Engineer: How does a nanobody grip a surface that mixes exposed hydrophobic groups with charges of both signs? That is the problem posed by this site on an ABM domain-containing protein from Alphaproteobacteria.

The target: MAIMMISDVAGQSVEGYERVLETVQPHYADAQGFLMHSAHATEGGWRIVEVWESREDAGRFFAQHVAPNLPKGIQPKARFESLHTLVRR

The starting nanobody: EVQLVESGGGLVQAGGSLRLSCAASGFISSIYLMTWYRQAPGKEREWVAAITSSGRIYYADSVKGRFTISRDNSKNTVYLQMNSLKPEDTAVYYCNVLNRGPDGYWTFYWGQGTQVTVSS

The predicted pose of the binder on its target:
Amino acid sequence: MAIMMISDVAGQSVEGYERVLETVQPHYADAQGFLMHSAHATEGGWRIVEVWESREDAGRFFAQHVAPNLPKGIQPKARFESLHTLVRR
Amino acid sequence: EVQLVESGGGLVQAGGSLRLSCAASGFISSIYLMTWYRQAPGKEREWVAAITSSGRIYYADSVKGRFTISRDNSKNTVYLQMNSLKPEDTAVYYCNVLNRGPDGYWTFYWGQGTQVTVSS
């Protein structure tokens, strides 16, 4: 059952998000269980919404590629929702 | 808040072994993932190894076969047994935990790091 990860990244800027994405984006193609990445600005920072086949896959990718590249002082807060339905193109 | 304390670093000869520990304390609801990273002078932080709450283990290619990660859930402690150490393993080693807080959100925390120096 696929899961949605919703991550709020307080204090993150567009420049900060784009720097991390530049480093991380090449790794999505080979990431076990990766389905979708999206992101948008919020009043307090940035919000990341991703879909993965499992929470474990998402957590592994985060640890391997995202966490080491986050700007100092940036601490995402995430929650996971099980998806009842996922329809894709 | 979660506090992390690494220990076990030091100076060791090439070919030697060290065992690192990282103890988590403070407000801990559910630690999902415990991870070791390292950072050598002038280099970027590098992911080393991770262990999940279900016991699934992952290693970076550069340490496979030489390092072993383990955890003791009763002590909220993660270990890194480092064997066959090489000078290129010299770095500050950091632990990191992904914890579910009381608000239901998952957040990660860093330790202060412990120095590992491998002499040739």

Analyst: Every structure and change in binding here is a computational prediction, with nothing measured. Numbering runs sequentially along each chain, without an antibody scheme. The binder's framework and CDR2 lie against a helical stretch of the target from Arg55 to Pro68, while CDR3 follows the target's loop and strand from Gln75 to Phe80.

Engineer: What happens with Y32Q and F108R? In the binder, Tyr32 grazes target Arg55, while Phe108 rests on target Phe62 and hydrogen-bonds through its backbone to Gln75.

Analyst: The variant ranks far worse. Gln32 only skims the target, and Arg108 keeps the old contacts while reaching Ala63 and the Gly59 backbone. A charge in these hydrophobic surroundings may be costly, though either mutation could be responsible.

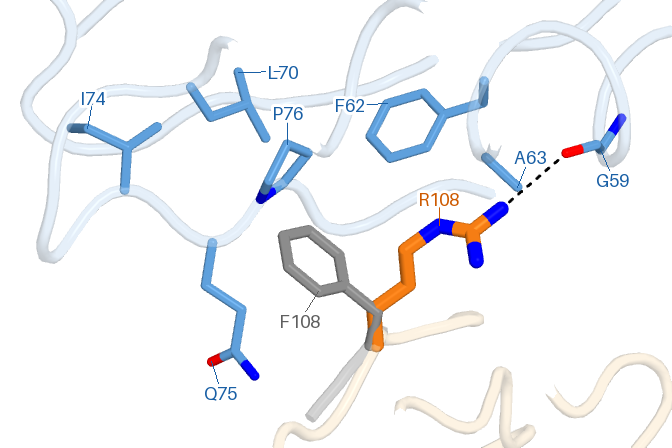
F108R near target Gly59, Phe62 and Ala63, with the old side chain gray, the new one orange and target residues blue. Dashes in these pictures mark polar contacts in a single prediction; only those that persist from model to model count as bonds in the text.

Engineer: And F108L alone, replacing the ring against target Phe62?

Analyst: It ranks worse than the start. Leucine retains both the Phe62 contact and the backbone bond, but may fill the space less well.

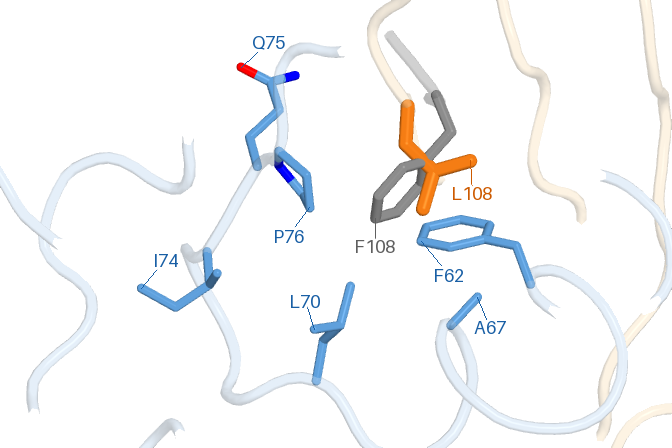
F108L beside target Phe62 and Gln75.

Engineer: Binder Tyr105, in CDR3, lies across target Lys77 and Arg79. What does Y105A do?

Analyst: The ranking holds about level. Alanine still touches Lys77 but loses Arg79, suggesting that the ring contributes little.

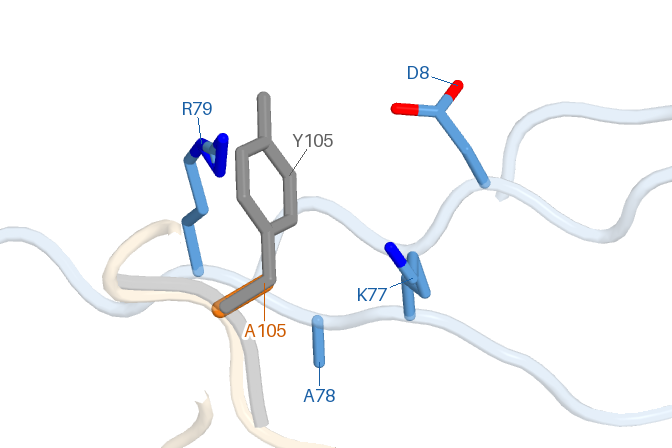
Y105A with target Lys77 and Arg79.

Engineer: What about T52S with F108L? Thr52 in CDR2 sits against target Glu56, and Phe108 against target Phe62.

Analyst: This pair ranks better and becomes the current lead. Ser52 hardly meets Glu56, Leu108 keeps its contacts, and binder Thr107 shifts from target Gln75 to Lys77. Since F108L alone ranks worse, serine makes the difference in this background, perhaps by easing crowding beside Glu56.

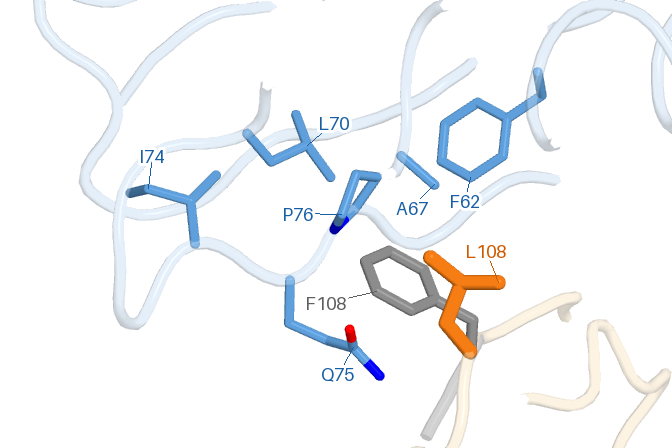
F108L, from the variant with T52S, near target Phe62 and Gln75.

Engineer: Now I31D and R100F. Ile31 in CDR1 brushes target Arg55, and Arg100 in CDR3 has no lasting contact.

Analyst: Together they rank worse than the current lead. Asp31 forms a salt bridge with Arg55, and Phe100 settles against Arg55 and target Phe80. However, binder Trp106 loses Arg55, so the new contacts may come at the expense of existing ones.

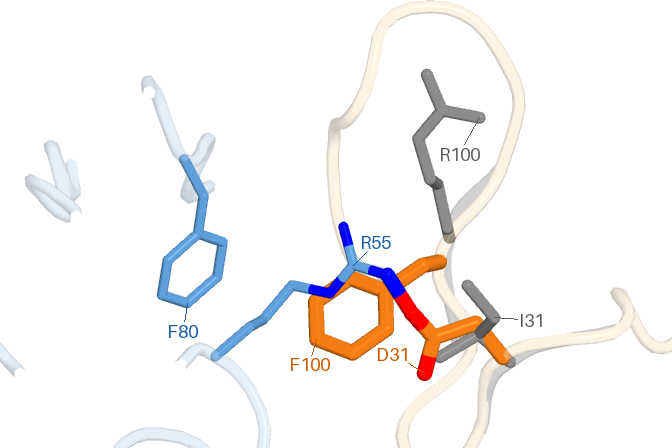
R100F and I31D with target Arg55 and Phe80.

Engineer: How do L33V and Y105L fare? Leu33 lightly touches target Gly59, Arg60 and Ala63, and Tyr105 covers target Lys77 and Arg79.

Analyst: They rank worse. Leu105 preserves both contacts, whereas the shorter Val33 falls away from the helix. That points toward position 33 without isolating it.

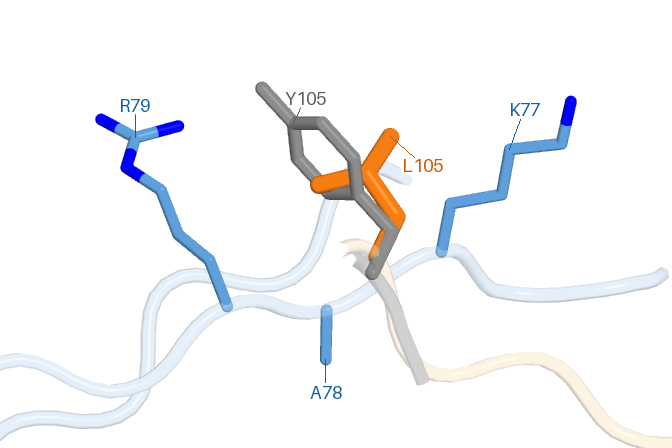
Y105L beside target Lys77 and Arg79.

Engineer: Take I57T, Y58D and Y105L. In CDR2, Ile57 has no stable contact, while Tyr58 hydrogen-bonds to target Glu56 and Arg60 and leans on the latter. Tyr105 is as before.

Analyst: There is little change in rank. Thr57 stays off the target and Leu105 holds only Lys77. Asp58 gains a salt bridge to Arg60, but binder Arg56 loses its own to Glu56, plausibly an even trade.

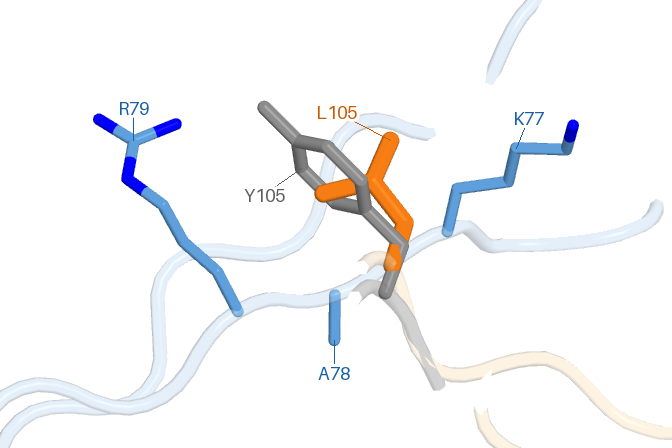
Y105L, from the triple variant, with target Lys77 and Arg79.

Engineer: What of L108M? The leucine meets target Phe62, with its backbone bonded to Gln75.

Analyst: Methionine ranks better, so the current lead now carries Ser52 and Met108. Both contacts persist, and neighboring Thr107 gains hydrogen bonds to target Gln75 and the Pro76 backbone. A flexible, unbranched hydrophobic side chain may let this part of CDR3 seat more closely.

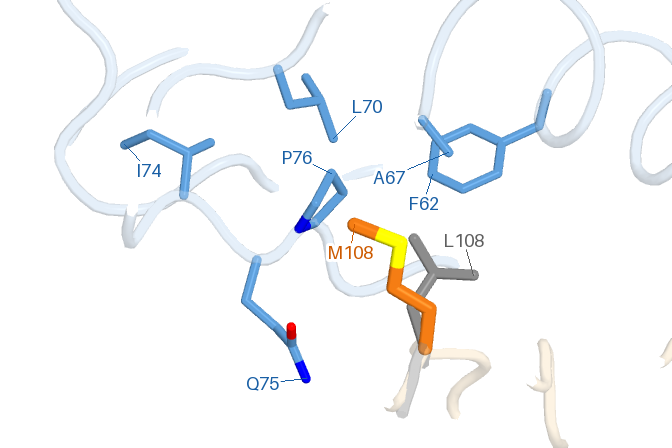
L108M among target Phe62, Gln75 and Pro76.

Engineer: And R100F by itself, replacing an arginine with no steady partner?

Analyst: That ranks far worse. Phe100 merely grazes target Arg55, and binder Thr107 loses its bonds to Gln75 and Pro76. The ring seems to disturb the loop without finding a good seat.

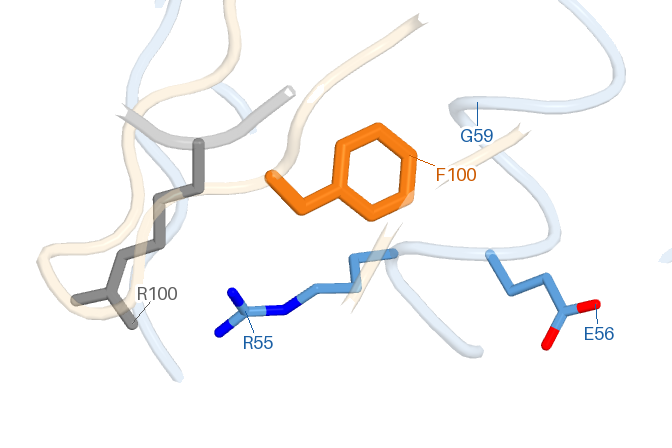
R100F near target Arg55, Glu56 and Gly59.

Engineer: Consider Y58L with Y105R. Tyr58 bonds to target Glu56 and rests on Arg60, while Tyr105 spans target Lys77 and Arg79.

Analyst: The result ranks far worse, and no reliable binding arrangement emerges, so contacts cannot be read. Leucine lacks the hydrogen-bonding hydroxyl, and arginine could repel the target's positive residues, but both explanations are conjecture.

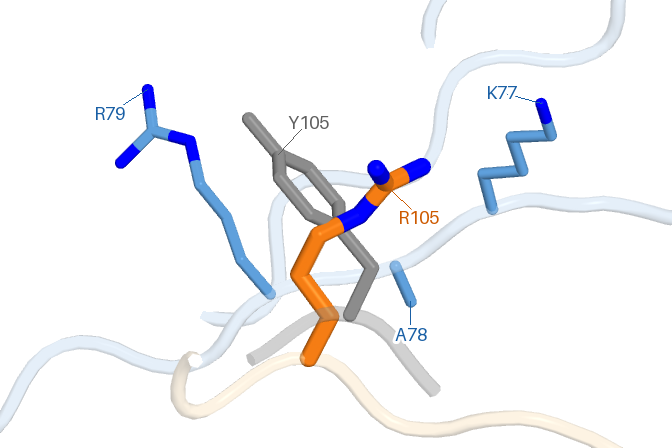
Y105R with target Lys77, Ala78 and Arg79.

Engineer: Y105F removes just the hydroxyl from the ring over target Lys77 and Arg79. What follows?

Analyst: It ranks about the same. Both contacts survive, so the hydroxyl appears dispensable.

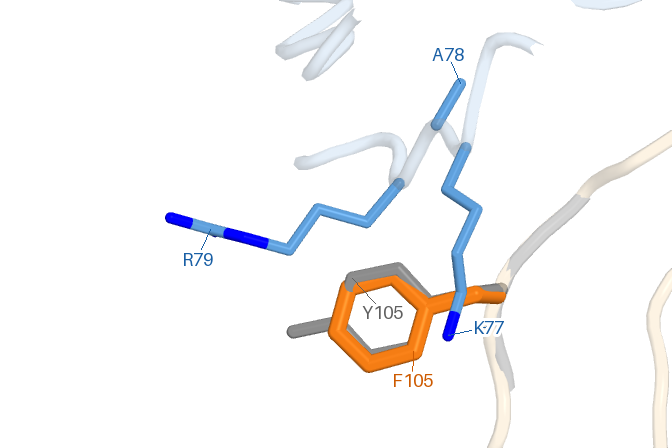
Y105F beside target Lys77 and Arg79.

Engineer: What about Y58D and Y105L, with Tyr58 facing target Glu56 and Arg60, and Tyr105 facing Lys77 and Arg79?

Analyst: The variant is roughly tied with the current lead. Asp58 pairs with Arg60 and Leu105 keeps both partners. The salt bridge apparently substitutes for tyrosine's contacts without improving on them.

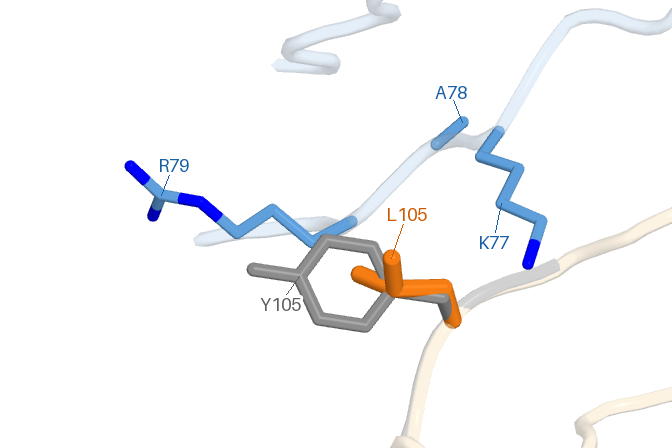
Y105L, from the variant with Y58D, near target Lys77 and Arg79.

Engineer: Suppose N99G accompanies Y105L. Asn99 in CDR3 makes no consistent contact, and Tyr105 again covers target Lys77 and Arg79.

Analyst: The rank scarcely moves. Gly99 also stays clear of the target, and Leu105 touches Lys77 and Ala78. Neither original side chain looks essential here.

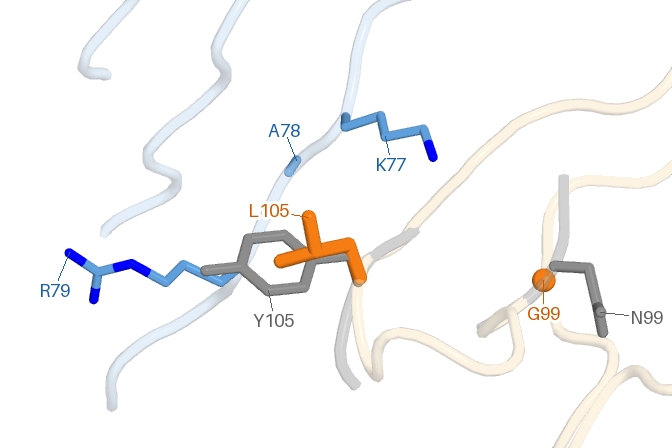
Y105L and N99G, with target Lys77, Ala78 and Arg79.

Engineer: How about I57T with R100F? Neither original residue holds on to the target.

Analyst: This variant ranks far worse, like R100F alone. Thr57 remains out of contact, while Phe100 reaches target Arg55 and Phe80. Elsewhere, binder Asp103 loses its salt bridge to Lys77, Leu98 loses Phe62 and Trp106 loses Arg55, suggesting a costly rearrangement of CDR3.

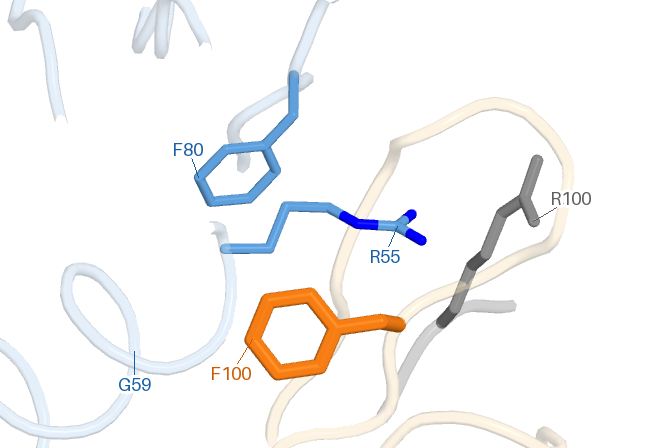
R100F among target Arg55, Gly59 and Phe80.

Engineer: Next are D103H and M108Q. Asp103 pairs with target Lys77, and Met108 lies against target Phe62.

Analyst: They rank worse. His103 finds no partner, Gln108 keeps Phe62 and the backbone bond, and binder Thr107 loses its bond to Gln75. Both the missing salt bridge and a polar amide beside Phe62 could contribute.

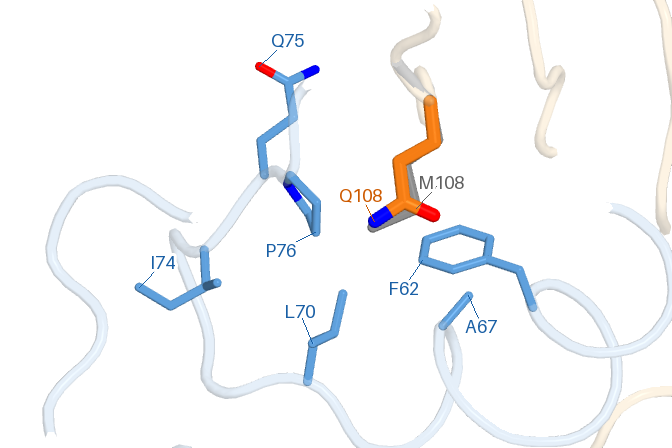
M108Q near target Phe62 and Gln75.

Engineer: What do I31D, L33I and S52D do together? The originals only brush the target: Ile31 at Arg55, Leu33 around Gly59, and Ser52 at Glu56.

Analyst: They leave the ranking about where it is. Asp31 bridges to Arg55, Ile33 meets Gly59, and Asp52 has no stable contact. Binder Thr107 loses its bonds to Gln75 and Pro76, so gains and losses may cancel.

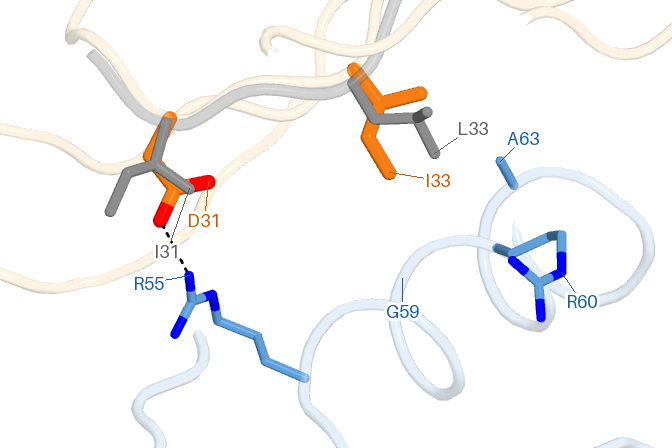
L33I and I31D with target Arg55, Gly59 and Arg60.

Engineer: And I31D, N99G and R100F? Ile31 skims target Arg55, while Asn99 and Arg100 lack steady contacts.

Analyst: The combination ranks better and becomes the current lead. Asp31 bridges to Arg55, and Phe100 lies against Arg55 and Phe80. Binder Trp106 keeps Arg55 and adds target Met5 and Gly59. Gly99 makes no contact, but its backbone freedom may let the loop accommodate the ring, since every R100F variant retaining Asn99 ranks worse. That is an inference, because the earlier I31D and R100F pair also differs at position 108.

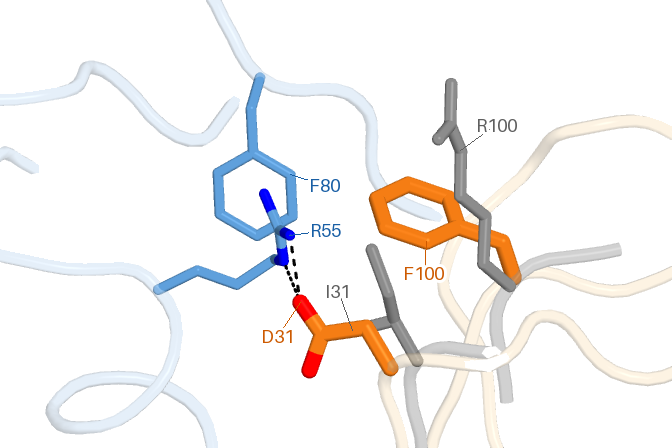
R100F and I31D, from the variant with N99G, beside target Arg55 and Phe80.

Engineer: Phe100 now touches target Arg55 and Phe80. What does F100Y change?

Analyst: It ranks about equally. Tyrosine keeps Arg55 but loses Phe80, and binder Trp106 loses Met5. Those losses do not explain the level result, though either ring seems acceptable.

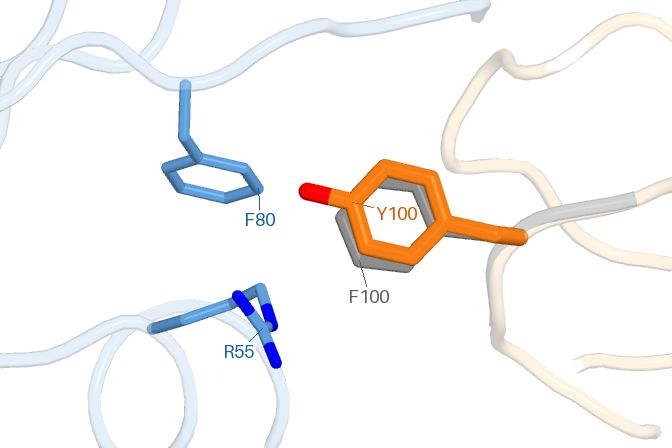
F100Y with target Arg55 and Phe80.

Engineer: What about L33Y, F100L and M108P? Leu33 grazes the target helix, Phe100 meets target Arg55 and Phe80, and Met108 meets target Phe62.

Analyst: These rank far worse. Tyr33 bonds to the backbone of target Glu56 and Arg60, and Pro108 touches Phe62, Gln75 and Pro76. Yet Leu100 loses contact, and binder Trp106 leaves Arg55. The missing ring or proline's rigidity may outweigh the gains, but the effects cannot be separated.

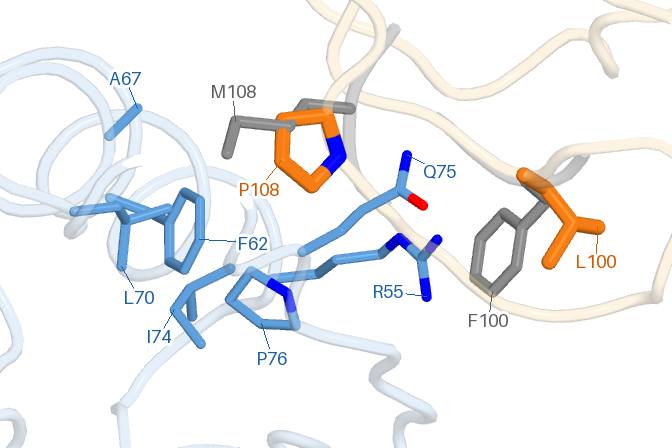
M108P and F100L with target Arg55, Phe62, Gln75 and Pro76.

Engineer: Which design comes out on top?

Analyst: The one carrying I31D, T52S, N99G, R100F and F108M. It ranks far better than the start and has a confidently predicted interface.

Its sequence: EVQLVESGGGLVQAGGSLRLSCAASGFISSDYLMTWYRQAPGKEREWVAAISSSGRIYYADSVKGRFTISRDNSKNTVYLQMNSLKPEDTAVYYCNVLGFGPDGYWTMYWGQGTQVTVSS

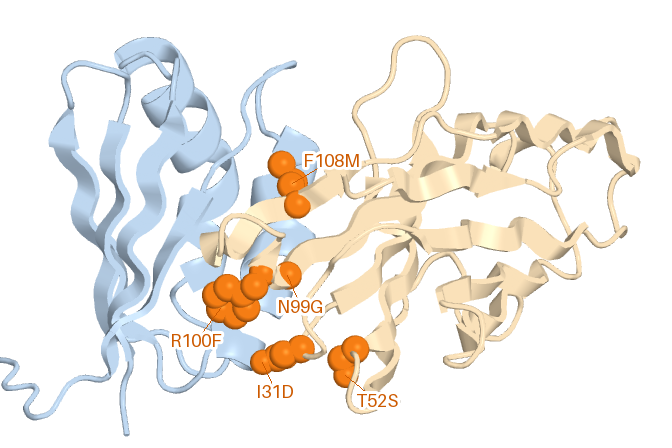
The final complex, with the target pale blue, the binder pale orange and side chains that differ from the start as orange spheres.

Engineer: So what does this target want from a binder?

Analyst: The predictions favor a well-seated CDR3 with hydrophobic groups at its center. Binder Trp106, never mutated here, contacts target Met5, Arg55, Gly59 and Phe80 and pairs its backbone with Ala78. Methionine at 108 suits target Phe62, alongside Leu98, while Thr107 hydrogen-bonds to Gln75 and Pro76. An aromatic ring at 100 is favored only in the company of Gly99 and Asp31.

Around that center, the best design matches charges: binder Asp31 with target Arg55, Asp103 with Lys77, and Arg56 with Glu56. Small serine is favored at 52, and tyrosine or aspartate serves at 58, facing target Arg60. Framework Tyr37, Arg45 and Trp47, also unmutated, cover target Ala63, Gln64 and Pro68. Position 105 tolerates several uncharged side chains.

The predictions disfavor Phe100 beside Asn99. More tentatively, since these come with other mutations, they argue against arginine, glutamine or proline at 108, arginine at 105, leucine at 58 or 100, valine at 33, and losing Asp103. Above all, they tend to favor a new contact only when the surrounding ones survive.